Interviewer: A proline on a target loop meets both ends of our 67-residue minibinder. The target is the glycine cleavage system transcriptional repressor from Motiliproteus, possibly just one domain of it.

Target: MNKTLVLTLIGEDRPGLVELVSQLIAERQGQWLESQFSRLGGKFAGILRVSVPQEHGAELEKGLRALVGQGLRIVIEEGQQSAVEPSYPLQLRFVGMDRCGVVAEISEMLNRYGVSILSLNSHCSPAPMSSEVLFHADFDVQVPVSVSCERLSEALEALTPELMVDLELPEAV

Starting binder: SRKFTRREYERLIEAYDFVERAIERKKRRVAKAEAEGSSSVERLKAWLKRLQEFKEMLAEALEAMAQ

Folding the sequences together gives this model.
Amino acid sequence: MNKTLVLTLIGEDRPGLVELVSQLIAERQGQWLESQFSRLGGKFAGILRVSVPQEHGAELEKGLRALVGQGLRIVIEEGQQSAVEPSYPLQLRFVGMDRCGVVAEISEMLNRYGVSILSLNSHCSPAPMSSEVLFHADFDVQVPVSVSCERLSEALEALTPELMVDLELPEAV
Amino acid sequence: SRKFTRREYERLIEAYDFVERAIERKKRRVAKAEAEGSSSVERLKAWLKRLQEFKEMLAEALEAMAQ
């Protein structure tokens, strides 16, 4: 019988961090499942889902926590299954002039419509013809089937004229 | 004036391409709204104009970098 663990980790960006974690998981008959990792600001960080036999879970957790001695901080949670509402996937892309709170405004609008964010990637770049900064963001989201793509587009376009938004359904098979 | 890195130039190209795609999608929405007699036509046209103005701004920036 297996249990699911959700790990978050952060450490200095150096070679061998994934190897170190993956070897510990494999030694305890664990399986590395879903994961997302990124290098940002001189750090390497991410989230990982692991399935491990219950009889090995405590020793795996102990081994993972001991990695602090090698500069890797790990938070361990037991996984739980969320209620699933009918939804469809959507990609949202924003480009515009950056300002304080722009991600918060977008996120509040998405939450108002029950849209959940699966992943968010963003960055800023200088605007060469002004002293301002361009904001770029890509959201992968799940939208309740009760909310049409058109209705969501209208709401996002009304949010601010300084942000250009485009919505795209992921390619279907 | 400030010199731009290759990465900064690439991001402006990405923004320009994004805005071009958004303009084409909005043109289709305007055409559909016109055909249906929708009350949203004027709002959609106003948004299309803002997209076109933003594209012009990006194009000017890209031309300045190419010099």

Designer: That proline is the target's P128. The binder's two helices also face strand residues V95 and M164 and an acidic helix bearing E150, E154 and E157. All structures and changes in binding here are computed, not measured. Residues we discuss from R93 upward are the target's; lower numbers are the binder's.

Interviewer: Is E14N a downgrade from the starting design?

Designer: Yes, a predicted downgrade. E14, on the first helix, has no lasting target contact, yet with asparagine the binder cannot be placed reliably. The contacts don't explain why.

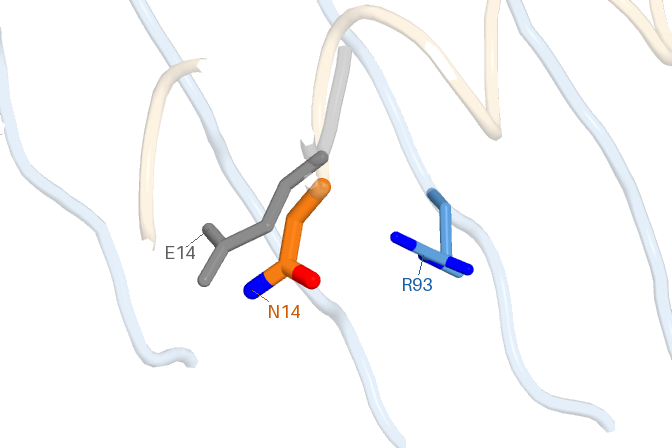
E14N near R93, with the old side chain gray, the new one orange and target residues blue. Dashes in these pictures mark polar contacts in a single prediction; the description keeps to bonds found in a majority of the models.

Interviewer: What's the outcome of F18H with R25Q?

Designer: A predicted reduction. On the first helix, F18 covers R93, V95 and M164 through D166, while R25 forms salt bridges with D166 and E168. The variant's placement is uncertain. A more polar ring or the lost charge could be responsible.

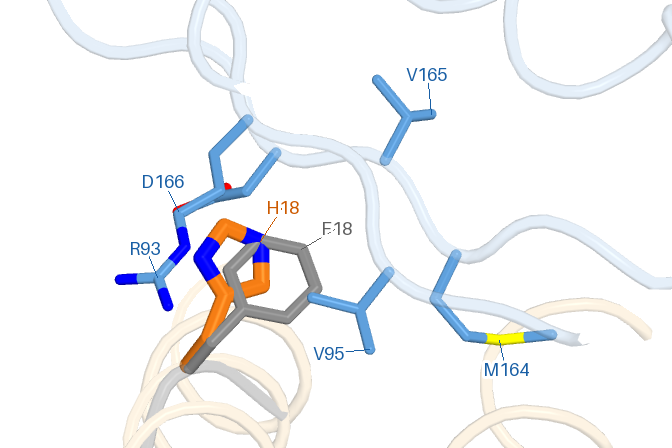
F18H laid onto the earlier pose, with R93, V95, M164, V165 and D166.

Interviewer: Is R11Q with F18R bad news?

Designer: Yes, predicted binding suffers, and no dependable pose emerges. R11, on the first helix, hydrogen-bonds to H123 and touches S125. Glutamine may fall short there, while arginine at 18 would bring charge onto a partly greasy patch beside R93.

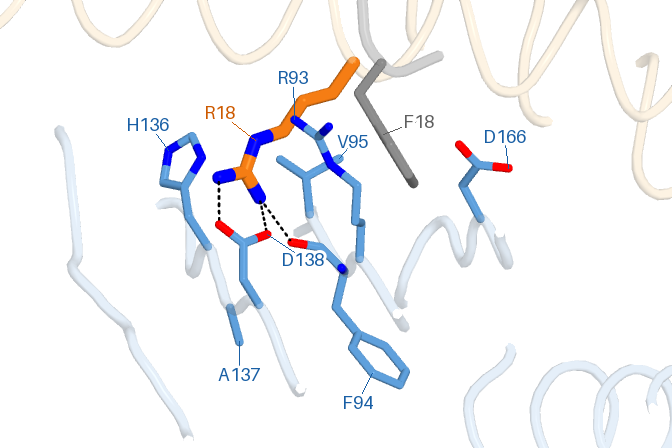
F18R with R93, F94, V95, H136, D138 and D166.

Interviewer: Is binding gained or reduced with L12S?

Designer: Neither; the prediction is about level. L12, on the first helix, rests against P128, which serine only grazes. The R11 contact with S125 and the R25 bridge to E168 also go, so these seem dispensable here. We keep leucine.

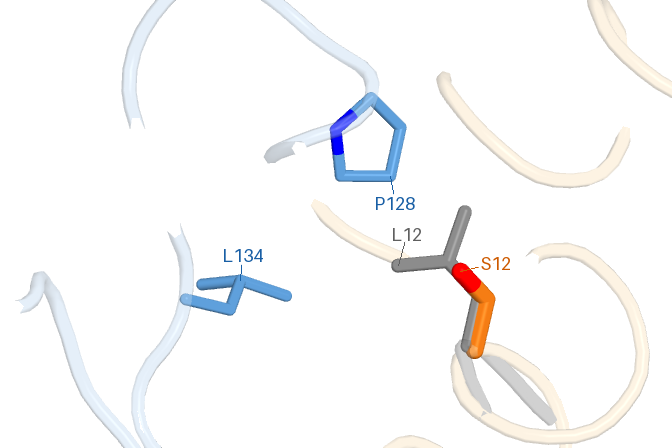
L12S with P128 and L134.

Interviewer: Should we consider R29Y with R43Y a downgrade?

Designer: Yes, a predicted downgrade, with the pose in doubt. R29, on the first helix, pairs with E150 and E157 and hydrogen-bonds to S153. R43, on the second, pairs with E154 and E157. Neutral tyrosines cannot form salt bridges, which probably matters against so acidic a helix.

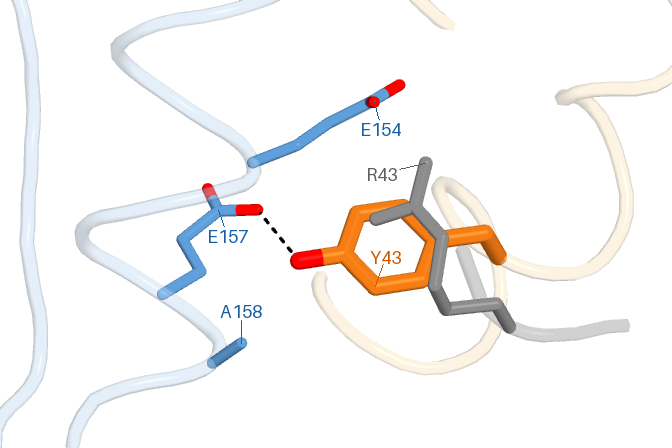
R43Y with E154, E157 and A158.

Interviewer: What does F4W do to binding?

Designer: It gives a large predicted improvement. F4, in the binder's opening loop, touches only P128. Tryptophan spans P126, A127 and P128, and its broader face plausibly suits the flat proline rings. L58 also gains M129 and A64 gains P128, though R29 loses its bridge to E157 and M57 leaves M97. This becomes the working design.

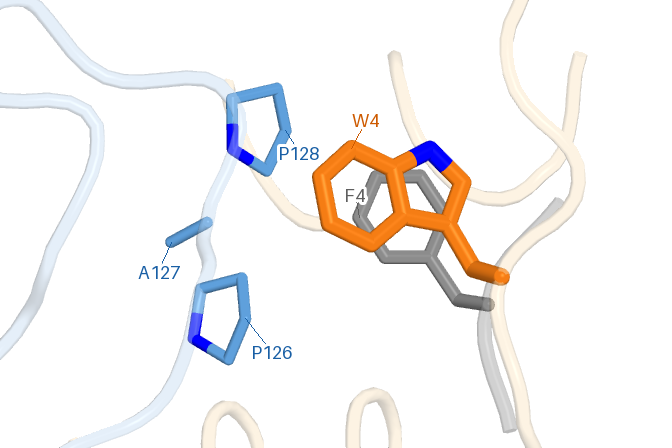
F4W with P126, A127 and P128.

Interviewer: Does A15T with R50K spell trouble?

Designer: Yes, predicted binding suffers badly, and the placement is unreliable. A15, on the first helix, brushes V95 and L134, where branched threonine might crowd. R50, on the second, lies against P161, and lysine lacks its flat tip. Either could be at fault.

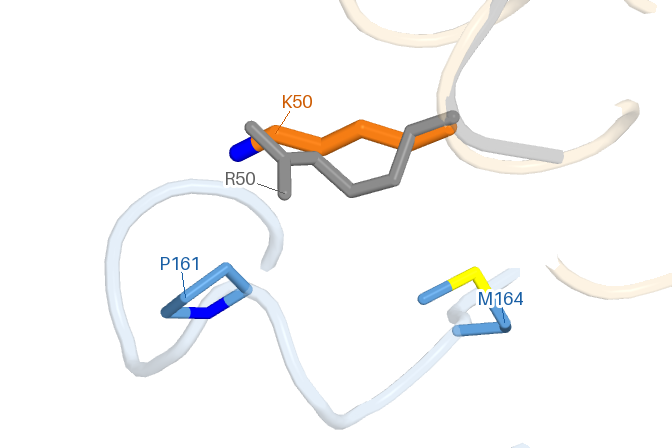
R50K laid onto the earlier pose, with P161 and M164.

Interviewer: Do we gain or lose with L44H and L51F?

Designer: We lose heavily in the prediction. On the second helix, L44 only skims E150, while L51 sits against M164. The variant finds no convincing pose. The rings may fit poorly where leucines did, but this round cannot separate them.

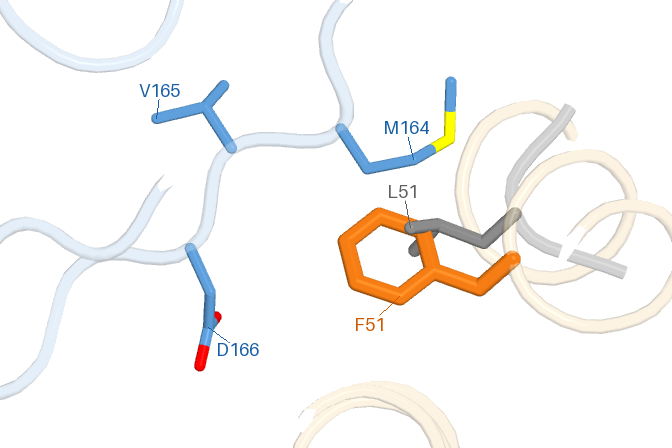
L51F with M164, V165 and D166.

Interviewer: Is M57Y a step down from the working design?

Designer: Yes, a predicted step down. M57, on the second helix, touches M129, and tyrosine reaches M97 too. L12 gains P128 and E60 gains M129, but W4 loses A127, and L58 and A61 lose M129. The stiffer ring may disturb the fit around that target loop.

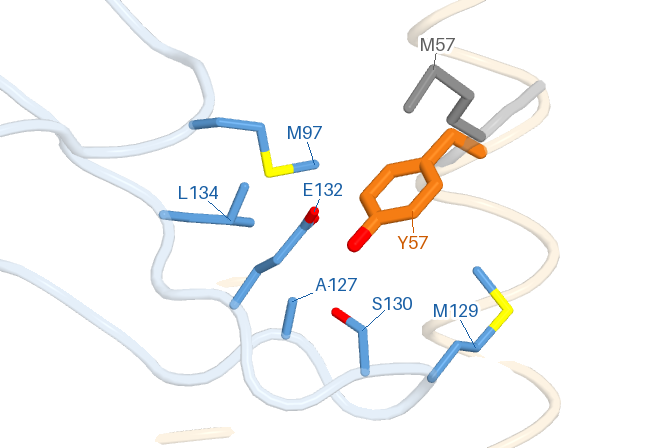
M57Y with M97, A127, M129, S130, E132 and L134.

Interviewer: What's the outcome of R25K with W47F?

Designer: A predicted improvement. Lysine keeps the D166 salt bridge, gives up E168 and hydrogen-bonds to the backbone of L167. On the second helix, W47 touches E157, M164 and V165, whereas phenylalanine keeps only E157. A22 loses D166, but R50 now hydrogen-bonds to the backbone of E157, T160 and L163. Perhaps the smaller ring makes room for it, though neither replacement is tested alone. Both join the working design.

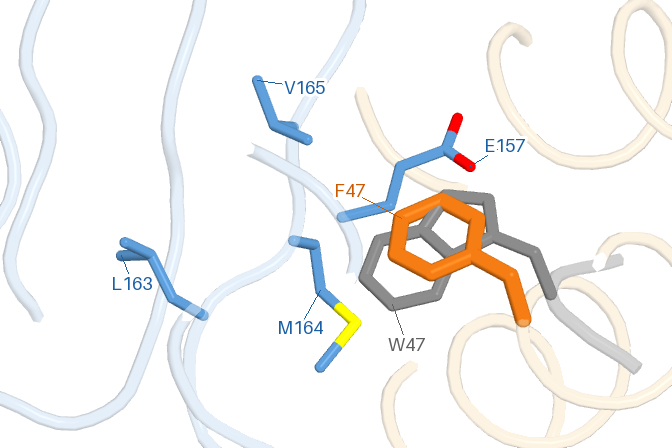
W47F with E157, L163, M164 and V165.

Interviewer: Frankly, is R50E bad news?

Designer: Yes, predicted binding drops sharply, with no trustworthy pose. Arginine lies against P161 and donates those hydrogen bonds to backbone oxygens. Glutamate cannot donate them, and it would probably be repelled by E157.

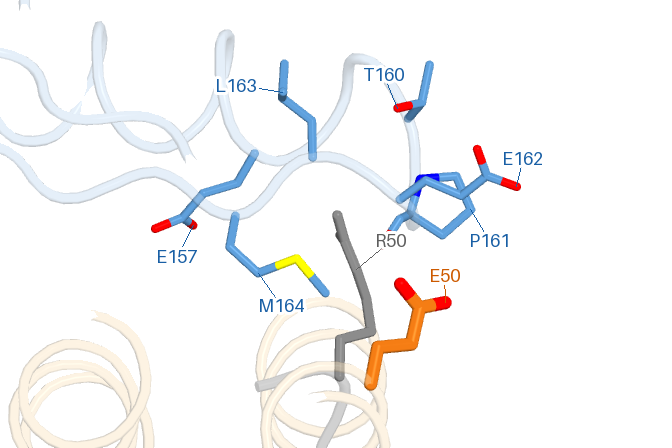
R50E with E157, T160, P161, E162, L163 and M164.

Interviewer: Is binding gained or reduced with F54H?

Designer: Greatly reduced, the prediction says. F54, on the second helix, nestles among V95, G96, M129 and M164. With histidine the binder's position is unresolved. That nonpolar hollow probably suits a smaller, polar ring poorly.

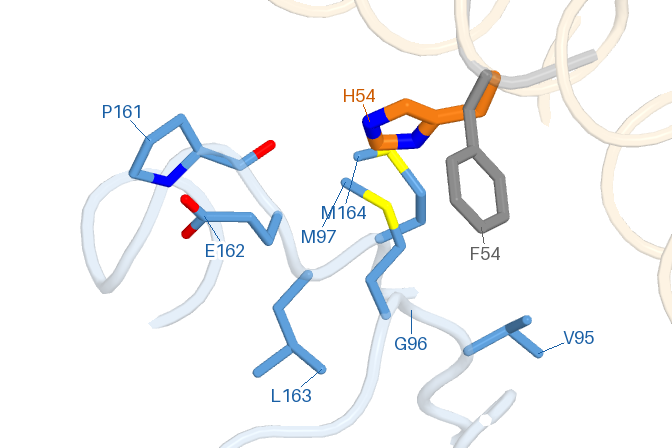
F54H laid onto the earlier pose, with V95, G96, M97, P161 and M164.

Interviewer: Would E8D with M65L count as a downgrade?

Designer: Yes, a large predicted one. Aspartate keeps E8's contact from the first helix to P126, but leucine, near the second helix's end, loses M65's hold on P128. R2 gains P126 and R11 bonds to the C124 backbone, while F54, L58 and A61 all lose M129. That loosening may be the cost, whichever replacement causes it.

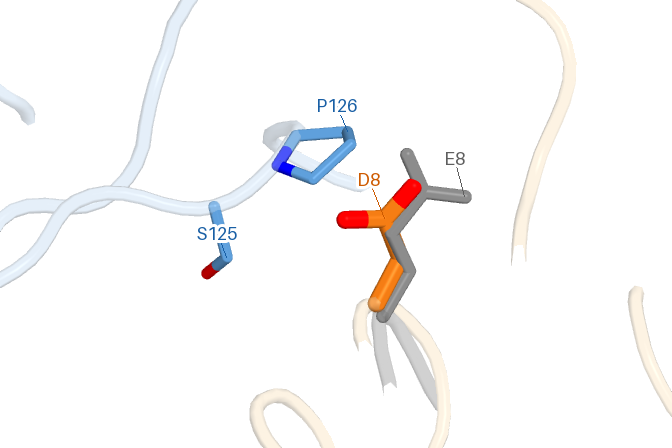
E8D with S125 and P126.

Interviewer: How does binding fare with R2E?

Designer: There's a large predicted reduction. R2, in the opening loop, only grazes P126, and glutamate makes no persistent contact. L12 gains P128, but W4 loses A127, and F54 and L58 lose M129. The effect looks indirect, and position 2's own contacts don't explain it.

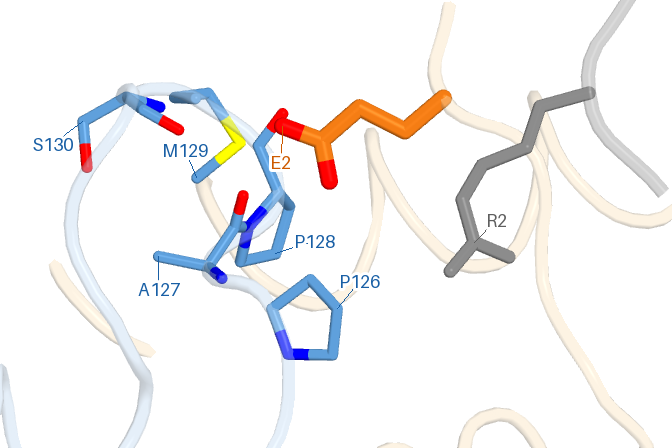
R2E, with the old binder laid onto the new pose, near target residues P126 through S130.

Interviewer: Is E8L with F54L bad news for binding?

Designer: Yes, predicted binding suffers severely, and the pose is uncertain. E8 leans on P126, and F54 fills the hollow by V95 and M164. Leucine at 54 is nonpolar but, like histidine, smaller, so bulk may matter too. The change at 8 clouds that reading.

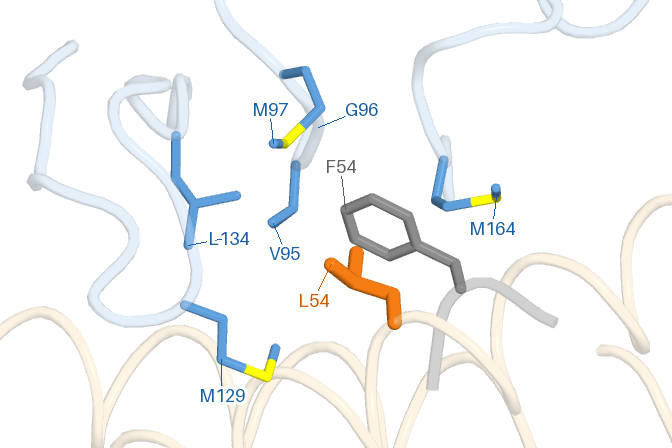
F54L with V95, G96, M97, M129, L134 and M164.

Interviewer: Does L12H gain or lose binding?

Designer: It loses, in the prediction. L12 now lightly brushes M129 and L134. Histidine makes firmer contact with L134, but F54 and L58 lose M129. Since serine was tolerated, albeit in an earlier design, I suspect the ring's shape more than its polarity.

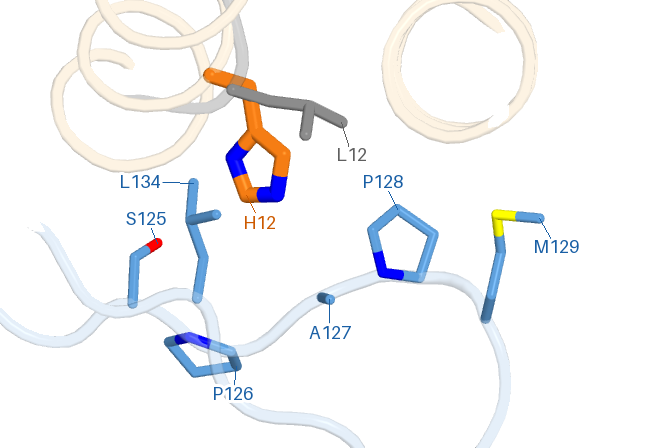
L12H with P126, A127, P128, M129 and L134.

Interviewer: Which design is best overall?

Designer: The one carrying F4W, R25K and W47F. It is predicted to bind far better than the start, with a confidently modelled interface.

Final binder: SRKWTRREYERLIEAYDFVERAIEKKKRRVAKAEAEGSSSVERLKAFLKRLQEFKEMLAEALEAMAQ

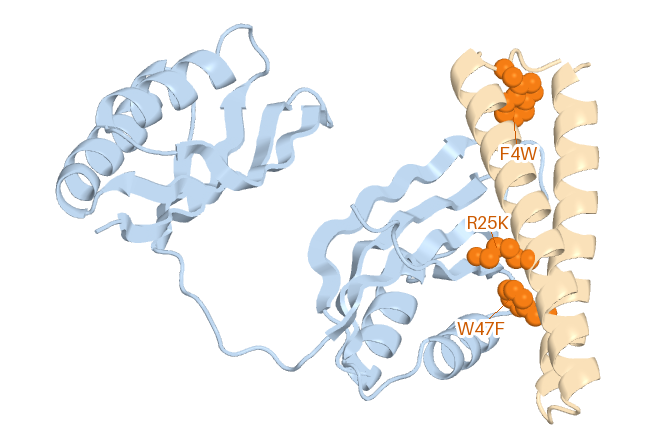
The final complex, with the target pale blue, the binder pale orange and side chains changed from the start as orange spheres.

Interviewer: What does this target want from a binder?

Designer: The predictions favor tryptophan at binder position 4 across the target's proline loop, phenylalanine at 54 in the nonpolar hollow, and arginine at 50 against the backbone near P161. They favor lysine at 25 together with phenylalanine at 47. With less certainty, since these changed only in pairs, they favor keeping F18 and L51 on the strands, and R29 and R43 facing the acidic helix.

They disfavor glutamate at 2 or 50, asparagine at 14, histidine at 12 or 54, and tyrosine at 57. Be wary of anything that pulls the second helix off the target's M129, because several variants lose that contact and fare worse even while gaining others.